# A minibinder against a basic, backbone-rich surface of SUI1

This site on the protein translation factor SUI1 homolog from Methanopyrus kandleri posed an awkward chemical problem. Its loops, rich in glycine and other small residues, offered little hydrophobic bulk to grip, and the lysines and arginines around them were both charged and flexible.

Target sequence: MQEDDICPVCGLPKELCVCEEVSKETVEKIKIYTEQVRPGKVVTIIEGLDDAGIDLQELASKLKRECACGGTAKEGKIILQGDHRNKVREFLIKKEGFSEDAIEVT

Starting binder, 63 residues: PSKLKIALRRLLEKGDVTQEEWNRKAQELVDEVKREGVSDKTIDRDLDEAWKDFDEYIDRLNS

Structure prediction before any mutation:
Amino acid sequence: MQEDDICPVCGLPKELCVCEEVSKETVEKIKIYTEQVRPGKVVTIIEGLDDAGIDLQELASKLKRECACGGTAKEGKIILQGDHRNKVREFLIKKEGFSEDAIEVT
Amino acid sequence: PSKLKIALRRLLEKGDVTQEEWNRKAQELVDEVKREGVSDKTIDRDLDEAWKDFDEYIDRLNS
């Protein structure tokens, strides 16, 4: 079996082939969780967006405005200042068209 | 100066500001300036500056 075939839709090797995920719906779940980086400061981390064909920096700007917070996009993740898990989930579903089944809030 | 930055800076001057309190106030102010017709670009800039102030505030508390 050829394990390194190229997907005609995404053009990626088999280990990176996510044809059914070329839309905003992905096989790998989008994960939204928080992390306490220091006393009094919590961040919300969103990962799994690389495969969705989304401009992470643009999405981060939209999320920062939606949550009225600071944040950045780097290393395939969006990091928001504060606990915004619910708002991020709602925004992704309603404004970015993600399926509830594609998002895991932990 | 925008009211968003001024109000948030005044909140920091009071001291004992939690991240939750900061976030709540910032949301109220963003909603208010949007009703006043402030552009998205201005809001983005003001938020970036305000959060920089908050990060520095928290860093001072923890250092």

All structures and effects on binding here were computed predictions, presumably reasonable but never measured. Target residues are labelled as such, and all others belong to the binder, which met the site through helices 2 and 3. Each variant was built on the running best and compared with it.

## Helices 2 and 3 around target residues 64 to 68

The first variant combined N23Q and Q27H in helix 2. N23 had rested against target H84, while Q27 had touched target A68 and hydrogen-bonded to target K87. The predicted outcome was a loss of affinity. Q23 gained hydrogen bonds to target H84 and the target Q81 backbone, but H27 traded target K87 for the target E66 backbone, and Q19 let go of target K41 and V42. Those losses may have outweighed the gains, and the starting design was retained.

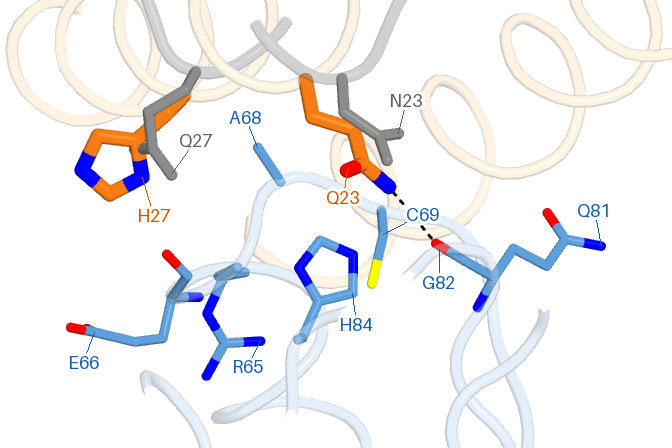
N23Q and Q27H near target E66, A68, Q81 and H84, with old side chains gray, new ones orange and target residues blue. Each close-up shows one of several predicted models, with close polar atoms joined by dashes; a bond that most other predictions lack is treated as absent in the text.

D31E and K34I changed helix 2 residues that had no lasting contact with the target. Binding probably stayed about the same, and neither was kept. The new side chains also stayed clear of the target, while fresh bonds from N23 and Q27 to its backbone perhaps offset small losses elsewhere.

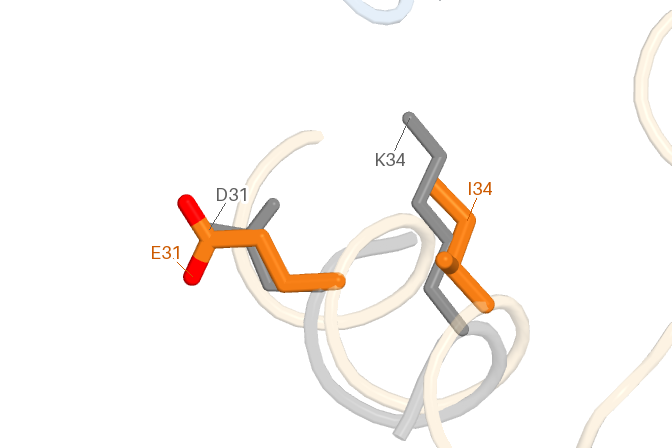
D31E and K34I, with no target residue near enough to draw.

In helix 3, D44P removed a salt bridge to target R65, and I58F enlarged a residue lying against target R38. The pair made predicted binding little different and was dropped. P44 met target S61 and K64, and F58 spread across target R38, G40 and K41. The added packing may have balanced the lost charge pair and proline's cost to a helix.

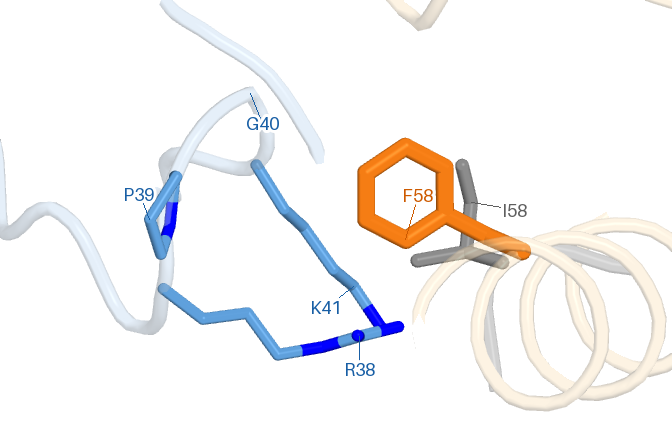
I58F beside target R38, P39, G40 and K41.

N23Q, K34I and D44V then altered the contact with target H84, an unengaged lysine and the aspartate paired with target R65, respectively. Predicted affinity increased, and this variant became the running best. The longer Q23 hydrogen-bonded to target H84 and to the backbone of target C67 and A68. I34 lay against target R65 and V44 against target K64, plausibly using the hydrocarbon stems of those basic side chains. No single mutation could be given the credit.

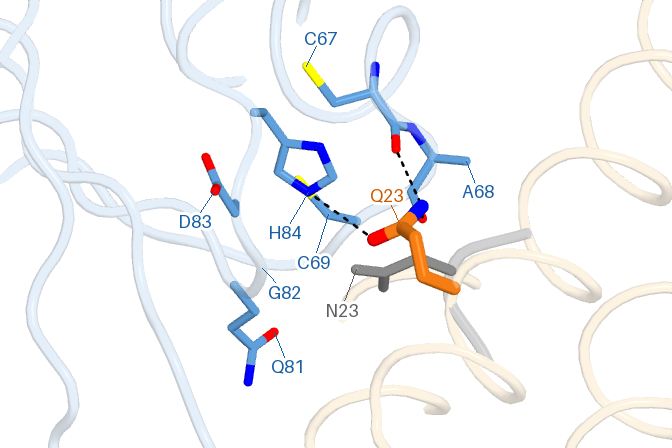
N23Q among target C67, A68, Q81 and H84.

## Position 27 and the surrounding binder surface

Q27H replaced the glutamine touching target A68 and K87, and D31E lengthened an acid outside the interface. The prediction was a slight loss of affinity, so neither was kept. H27 only grazed the target and E31 made no steady contact, suggesting that nothing replaced the hydrogen bond to target K87.

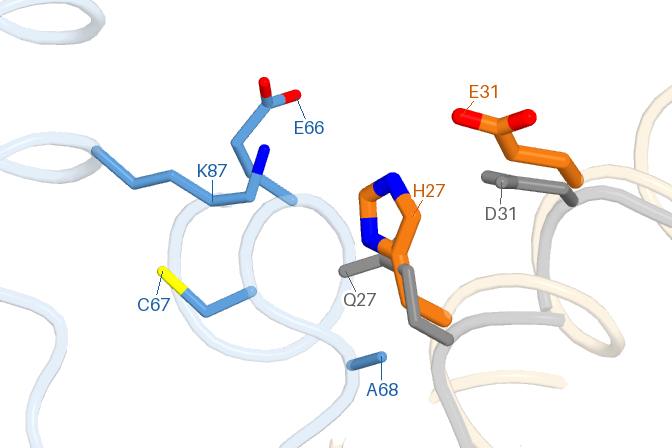
Q27H and D31E with target E66, C67, A68 and K87.

E36D in helix 2 and K41D in helix 3 changed binder residues that lacked target partners. Binding probably persisted unchanged, and the running best stood. Neither aspartate engaged the target, so extra negative charge at a distance apparently offered little.

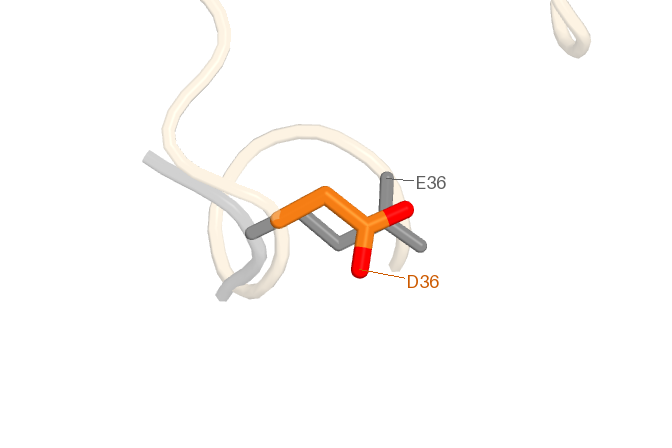
E36D, with no target residue within drawing range.

Q27H and D31E returned with K3R in helix 1. Of the old residues, only Q27 had touched the target, at A68 and K87. The combination made predicted binding slightly weaker and was set aside. H27 bonded to the target C67 backbone and packed against target C67, A68 and K87, while I58 left target R38. These contacts did not clearly explain the decline.

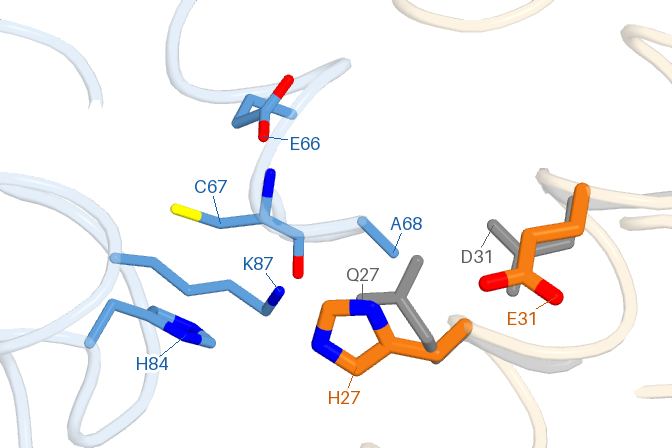
Q27H and D31E near target C67, A68, H84 and K87.

Next, Q27H altered the same contact with target A68 and K87, alongside D53E at an unengaged helix 3 position. Computed affinity decreased relative to the running best, which was retained. H27 touched only target A68, and E53 found no partner. Q23, I34 and D48 all lost packing, suggesting a generally looser fit.

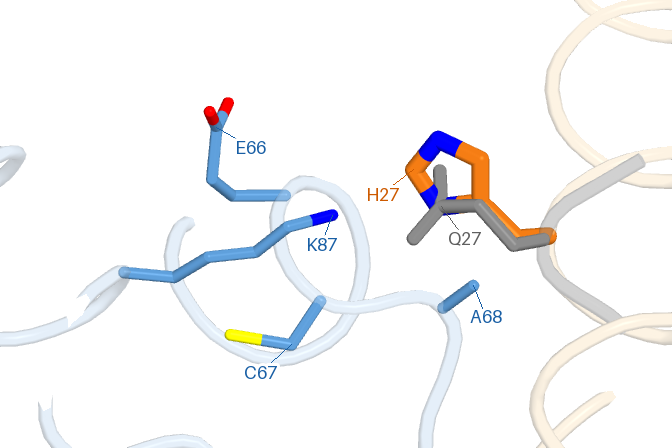
Q27H beside target E66, C67, A68 and K87.

D16N, in a binder loop with no steady target contact, accompanied another Q27H replacement opposite target A68 and K87. The predicted outcome was essentially no change in affinity, and the pair was not adopted. N16 stayed free, while H27 bonded to the target C67 backbone and packed against target A68 and K87, perhaps a fair exchange for glutamine's contacts.

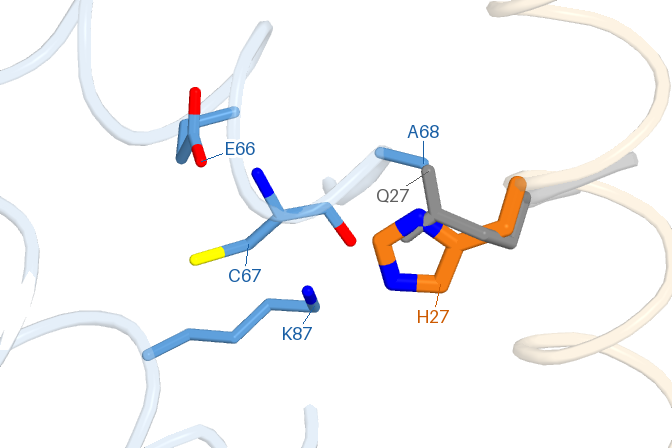
Q27H with target E66, C67, A68 and K87 drawn around it.

## The target's 38 to 42 segment and central loop

I34Q and D40E changed residues lying against target R65, and N62W changed one touching target P39. Binding probably deteriorated, and the variant was discarded. E40 preserved the salt bridge to target R65 and W62 reached target R38 and P39, but Q34 scarcely met the target. That lost packing, or W51's lost bond to the target A68 backbone, may have been responsible.

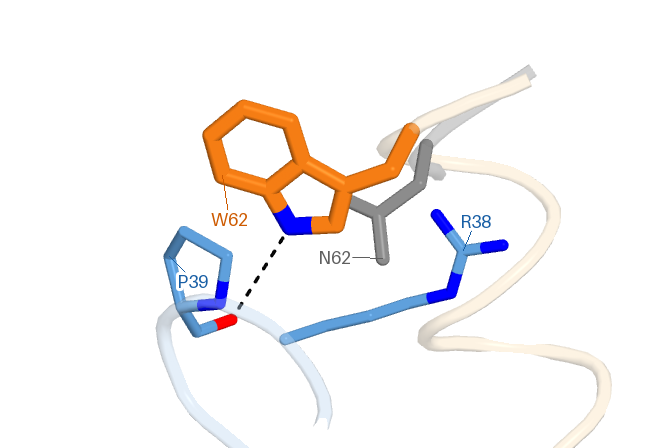
N62W beside target R38 and P39.

Q19K replaced a glutamine that touched target K41 and bonded to the target V42 backbone, while D59T removed a salt bridge to target R38. Together they made predicted binding far weaker and were rejected. The binder could no longer be placed reliably. Adding a positive charge and removing a negative one beside this basic segment was a plausible cause.

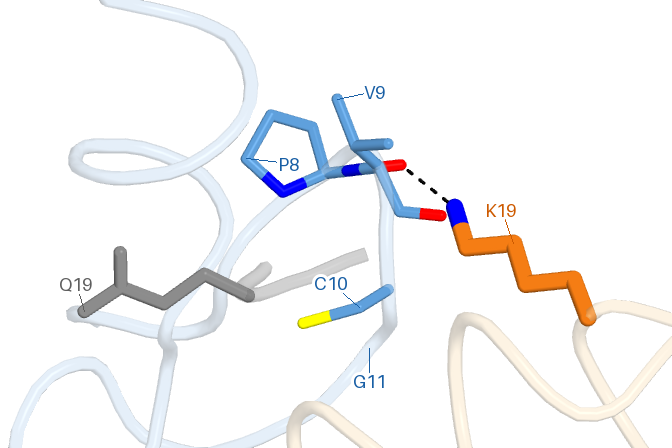
Q19K with target P8, V9, C10 and G11, the old binder overlaid on the new pose.

Q19L and D59W altered those same contacts, together with W51F. W51 had bonded to the target A68 backbone and covered target C69, G70 and Q81. Predicted affinity fell far below that of the running best, which stood. No trustworthy pose emerged, but these side chains could not reproduce the original polar interactions, which may explain the loss.

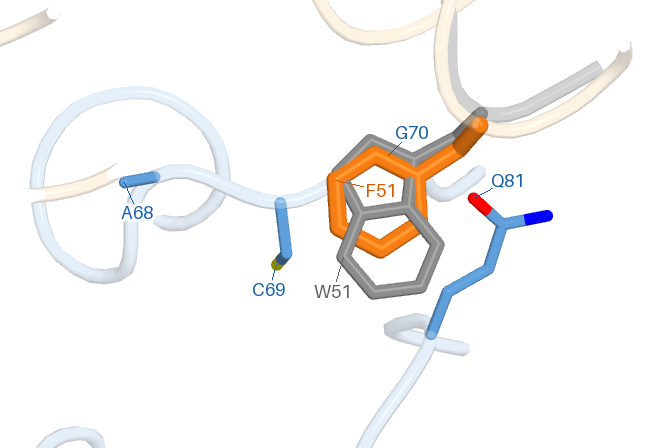
W51F with target A68, C69, G70 and Q81.

Q23N and I34K reverted residues touching target C67, A68, H84 and R65, while W51N shrank the ring covering the target's central loop. The prediction was no appreciable change in affinity, and none was kept. N23 lost the hydrogen bonds, K34 put a like charge near target R65, and N51 retained only packing on target G70 and Q81. Modest gains by Q19 and V44 hardly explained this tolerance.

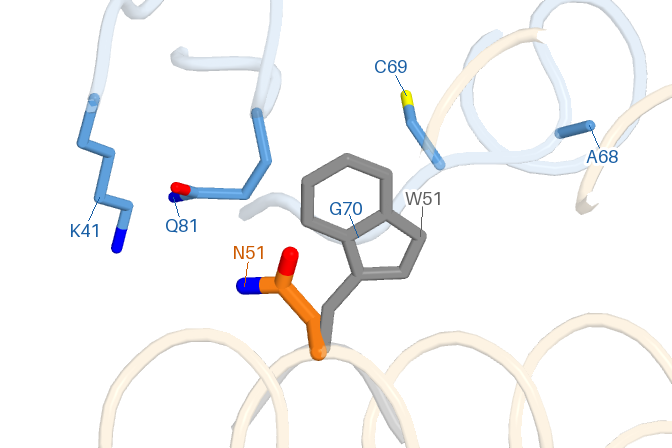
W51N among target K41, A68, C69, G70 and Q81.

## The middle of helix 2 and its helix 3 neighbours

W22Y changed a helix 2 residue with no steady target contact, and Q27H again replaced the partner of target A68 and K87. Binding probably improved, and both mutations entered the running best. Y22 stayed off the target, while H27 bonded to the target C67 backbone and packed against target C67, A68 and K87. Those contacts had appeared before without a gain, so Y22 may have helped indirectly, perhaps through the binder's own packing.

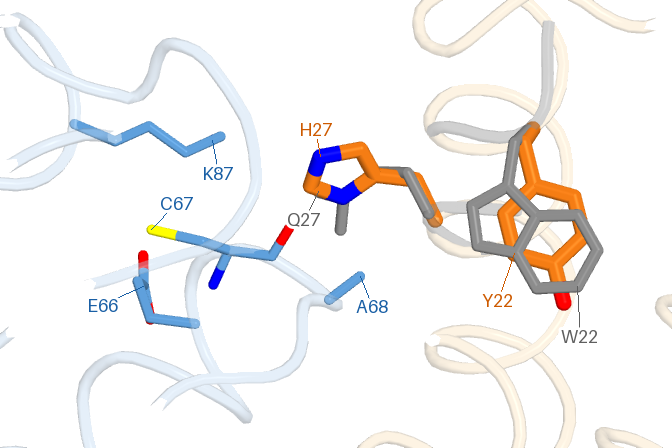
Q27H and W22Y with target E66, C67, A68 and K87.

Q23L removed the amide bonding to target C67, A68 and H84, D48R reversed the charge facing target K64, and D59N neutralized the partner of target R38. The set made expected binding far weaker and was discarded. With no dependable pose to inspect, lost hydrogen bonds and poorer charge matching were only likely explanations.

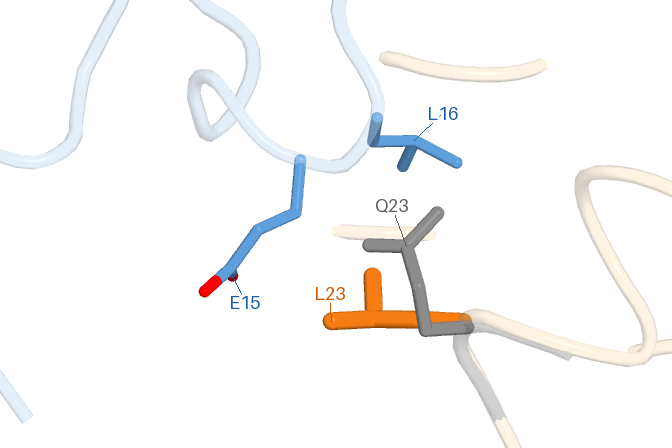
Q23L with target E15 and L16, the old binder overlaid on the new pose.

A26W, I34W and F54Y added bulk where A26 had grazed target A68, I34 had packed against target R65, and F54 had brushed target G40. Modelled affinity decreased sharply relative to the running best, which was retained. W26 covered target A68 to G70 and Q81, but W34 lost contact and Y54 remained marginal. Q23 lost its bonds to the target backbone, possibly because W26 crowded it.

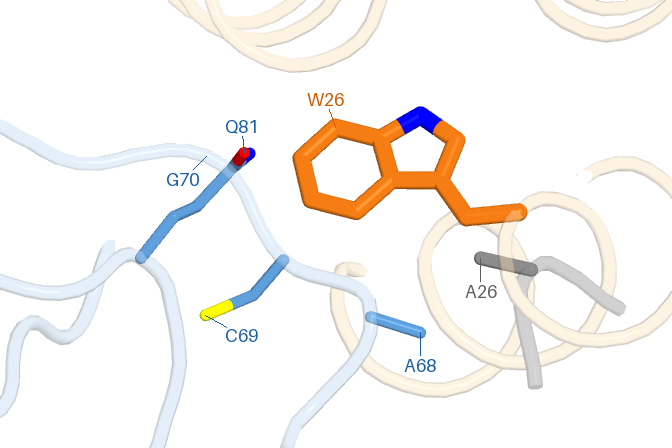
A26W beside target A68, C69, G70 and Q81.

## The outer helix faces and the edge near target R65

K52G and E56A trimmed helix 3 residues that had no target partners. The predicted outcome was about the same affinity, and neither was carried forward. Both positions remained out of contact, which probably explained their tolerance.

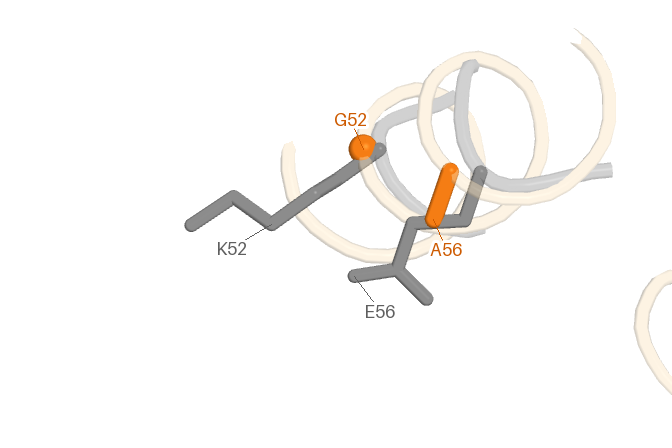
K52G and E56A, with no target residue close enough to show.

H27K replaced the ring against target C67, A68 and K87, and V44D restored an acid where valine had touched target S61 and K64. Binding probably deteriorated greatly, and the pair was rejected. D44 regained its salt bridge to target R65, but K27 bonded to the target E66 backbone, and Q19 and Q23 lost their backbone bonds. Repulsion between K27 and target K87 may have shifted helix 2.

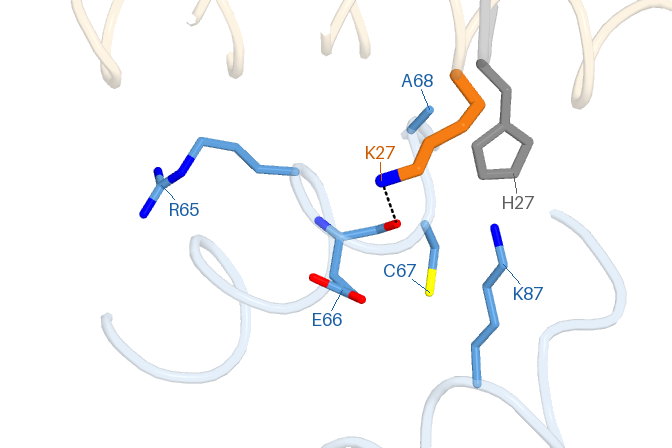
H27K among target R65, E66, C67, A68 and K87.

D31E and D53E lengthened acids in helices 2 and 3, neither in steady contact with the target. The pair made predicted binding stronger and was kept. Neither glutamate engaged the target, although I58 regained its packing on target R38. The contacts left the gain largely unexplained, and each mutation had earlier appeared in variants that did not improve.

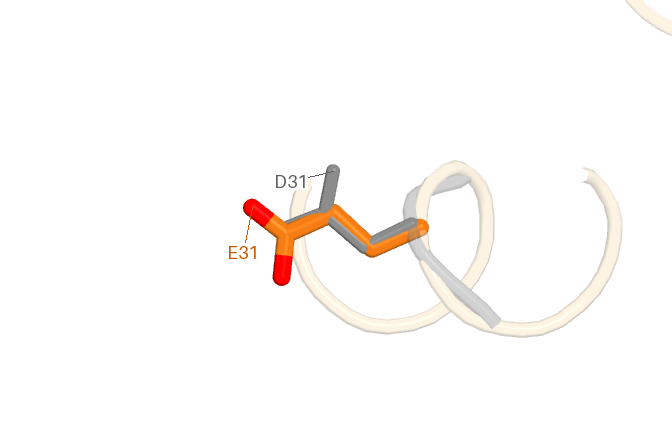
D31E, with no target residue near enough to draw.

## What the site asked of a binder

That last variant was the best overall, with far better predicted binding than the start. It carried W22Y, N23Q, Q27H, D31E, K34I, D44V and D53E.

Final binder: PSKLKIALRRLLEKGDVTQEEYQRKAHELVEEVIREGVSDKTIVRDLDEAWKEFDEYIDRLNS

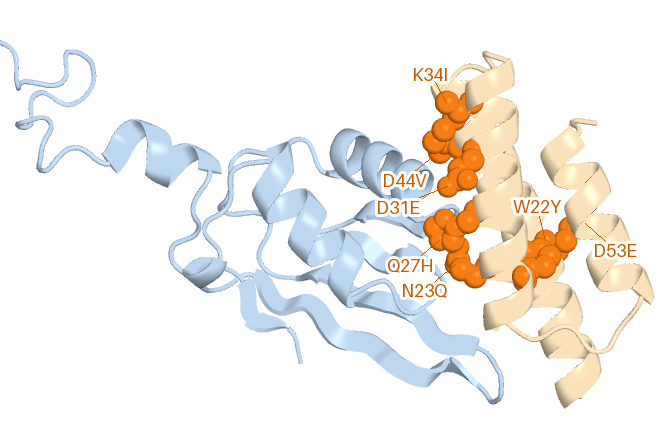
The final complex, with the target pale blue, the binder pale orange and side chains that differ from the start as orange spheres.

On helix 2, the predictions favored side chains able to hydrogen-bond to exposed target backbone: Q19 to target V42, Q23 to target C67 and A68, and H27 to target C67. Histidine's value depended on context, since its introduction accompanied a gain only alongside W22Y.

On helix 3, they favored acids facing the basic rim, with D40, D48, D55 and D59 paired to target R65, K64, K41 and R38, respectively. Aliphatic residues supplied the packing: V30 and L47 on target A68, I34 on target R65, V44 on target K64, and I58 on target R38. W51 covered the central loop, although one variant tolerated asparagine there.

The largest predicted losses came with replacing Q19 and D59, putting leucine at 23, placing positive charge at 27 or 48, or crowding helix 2 with tryptophans. Each came with other mutations, so these warnings applied most firmly to the combinations tried.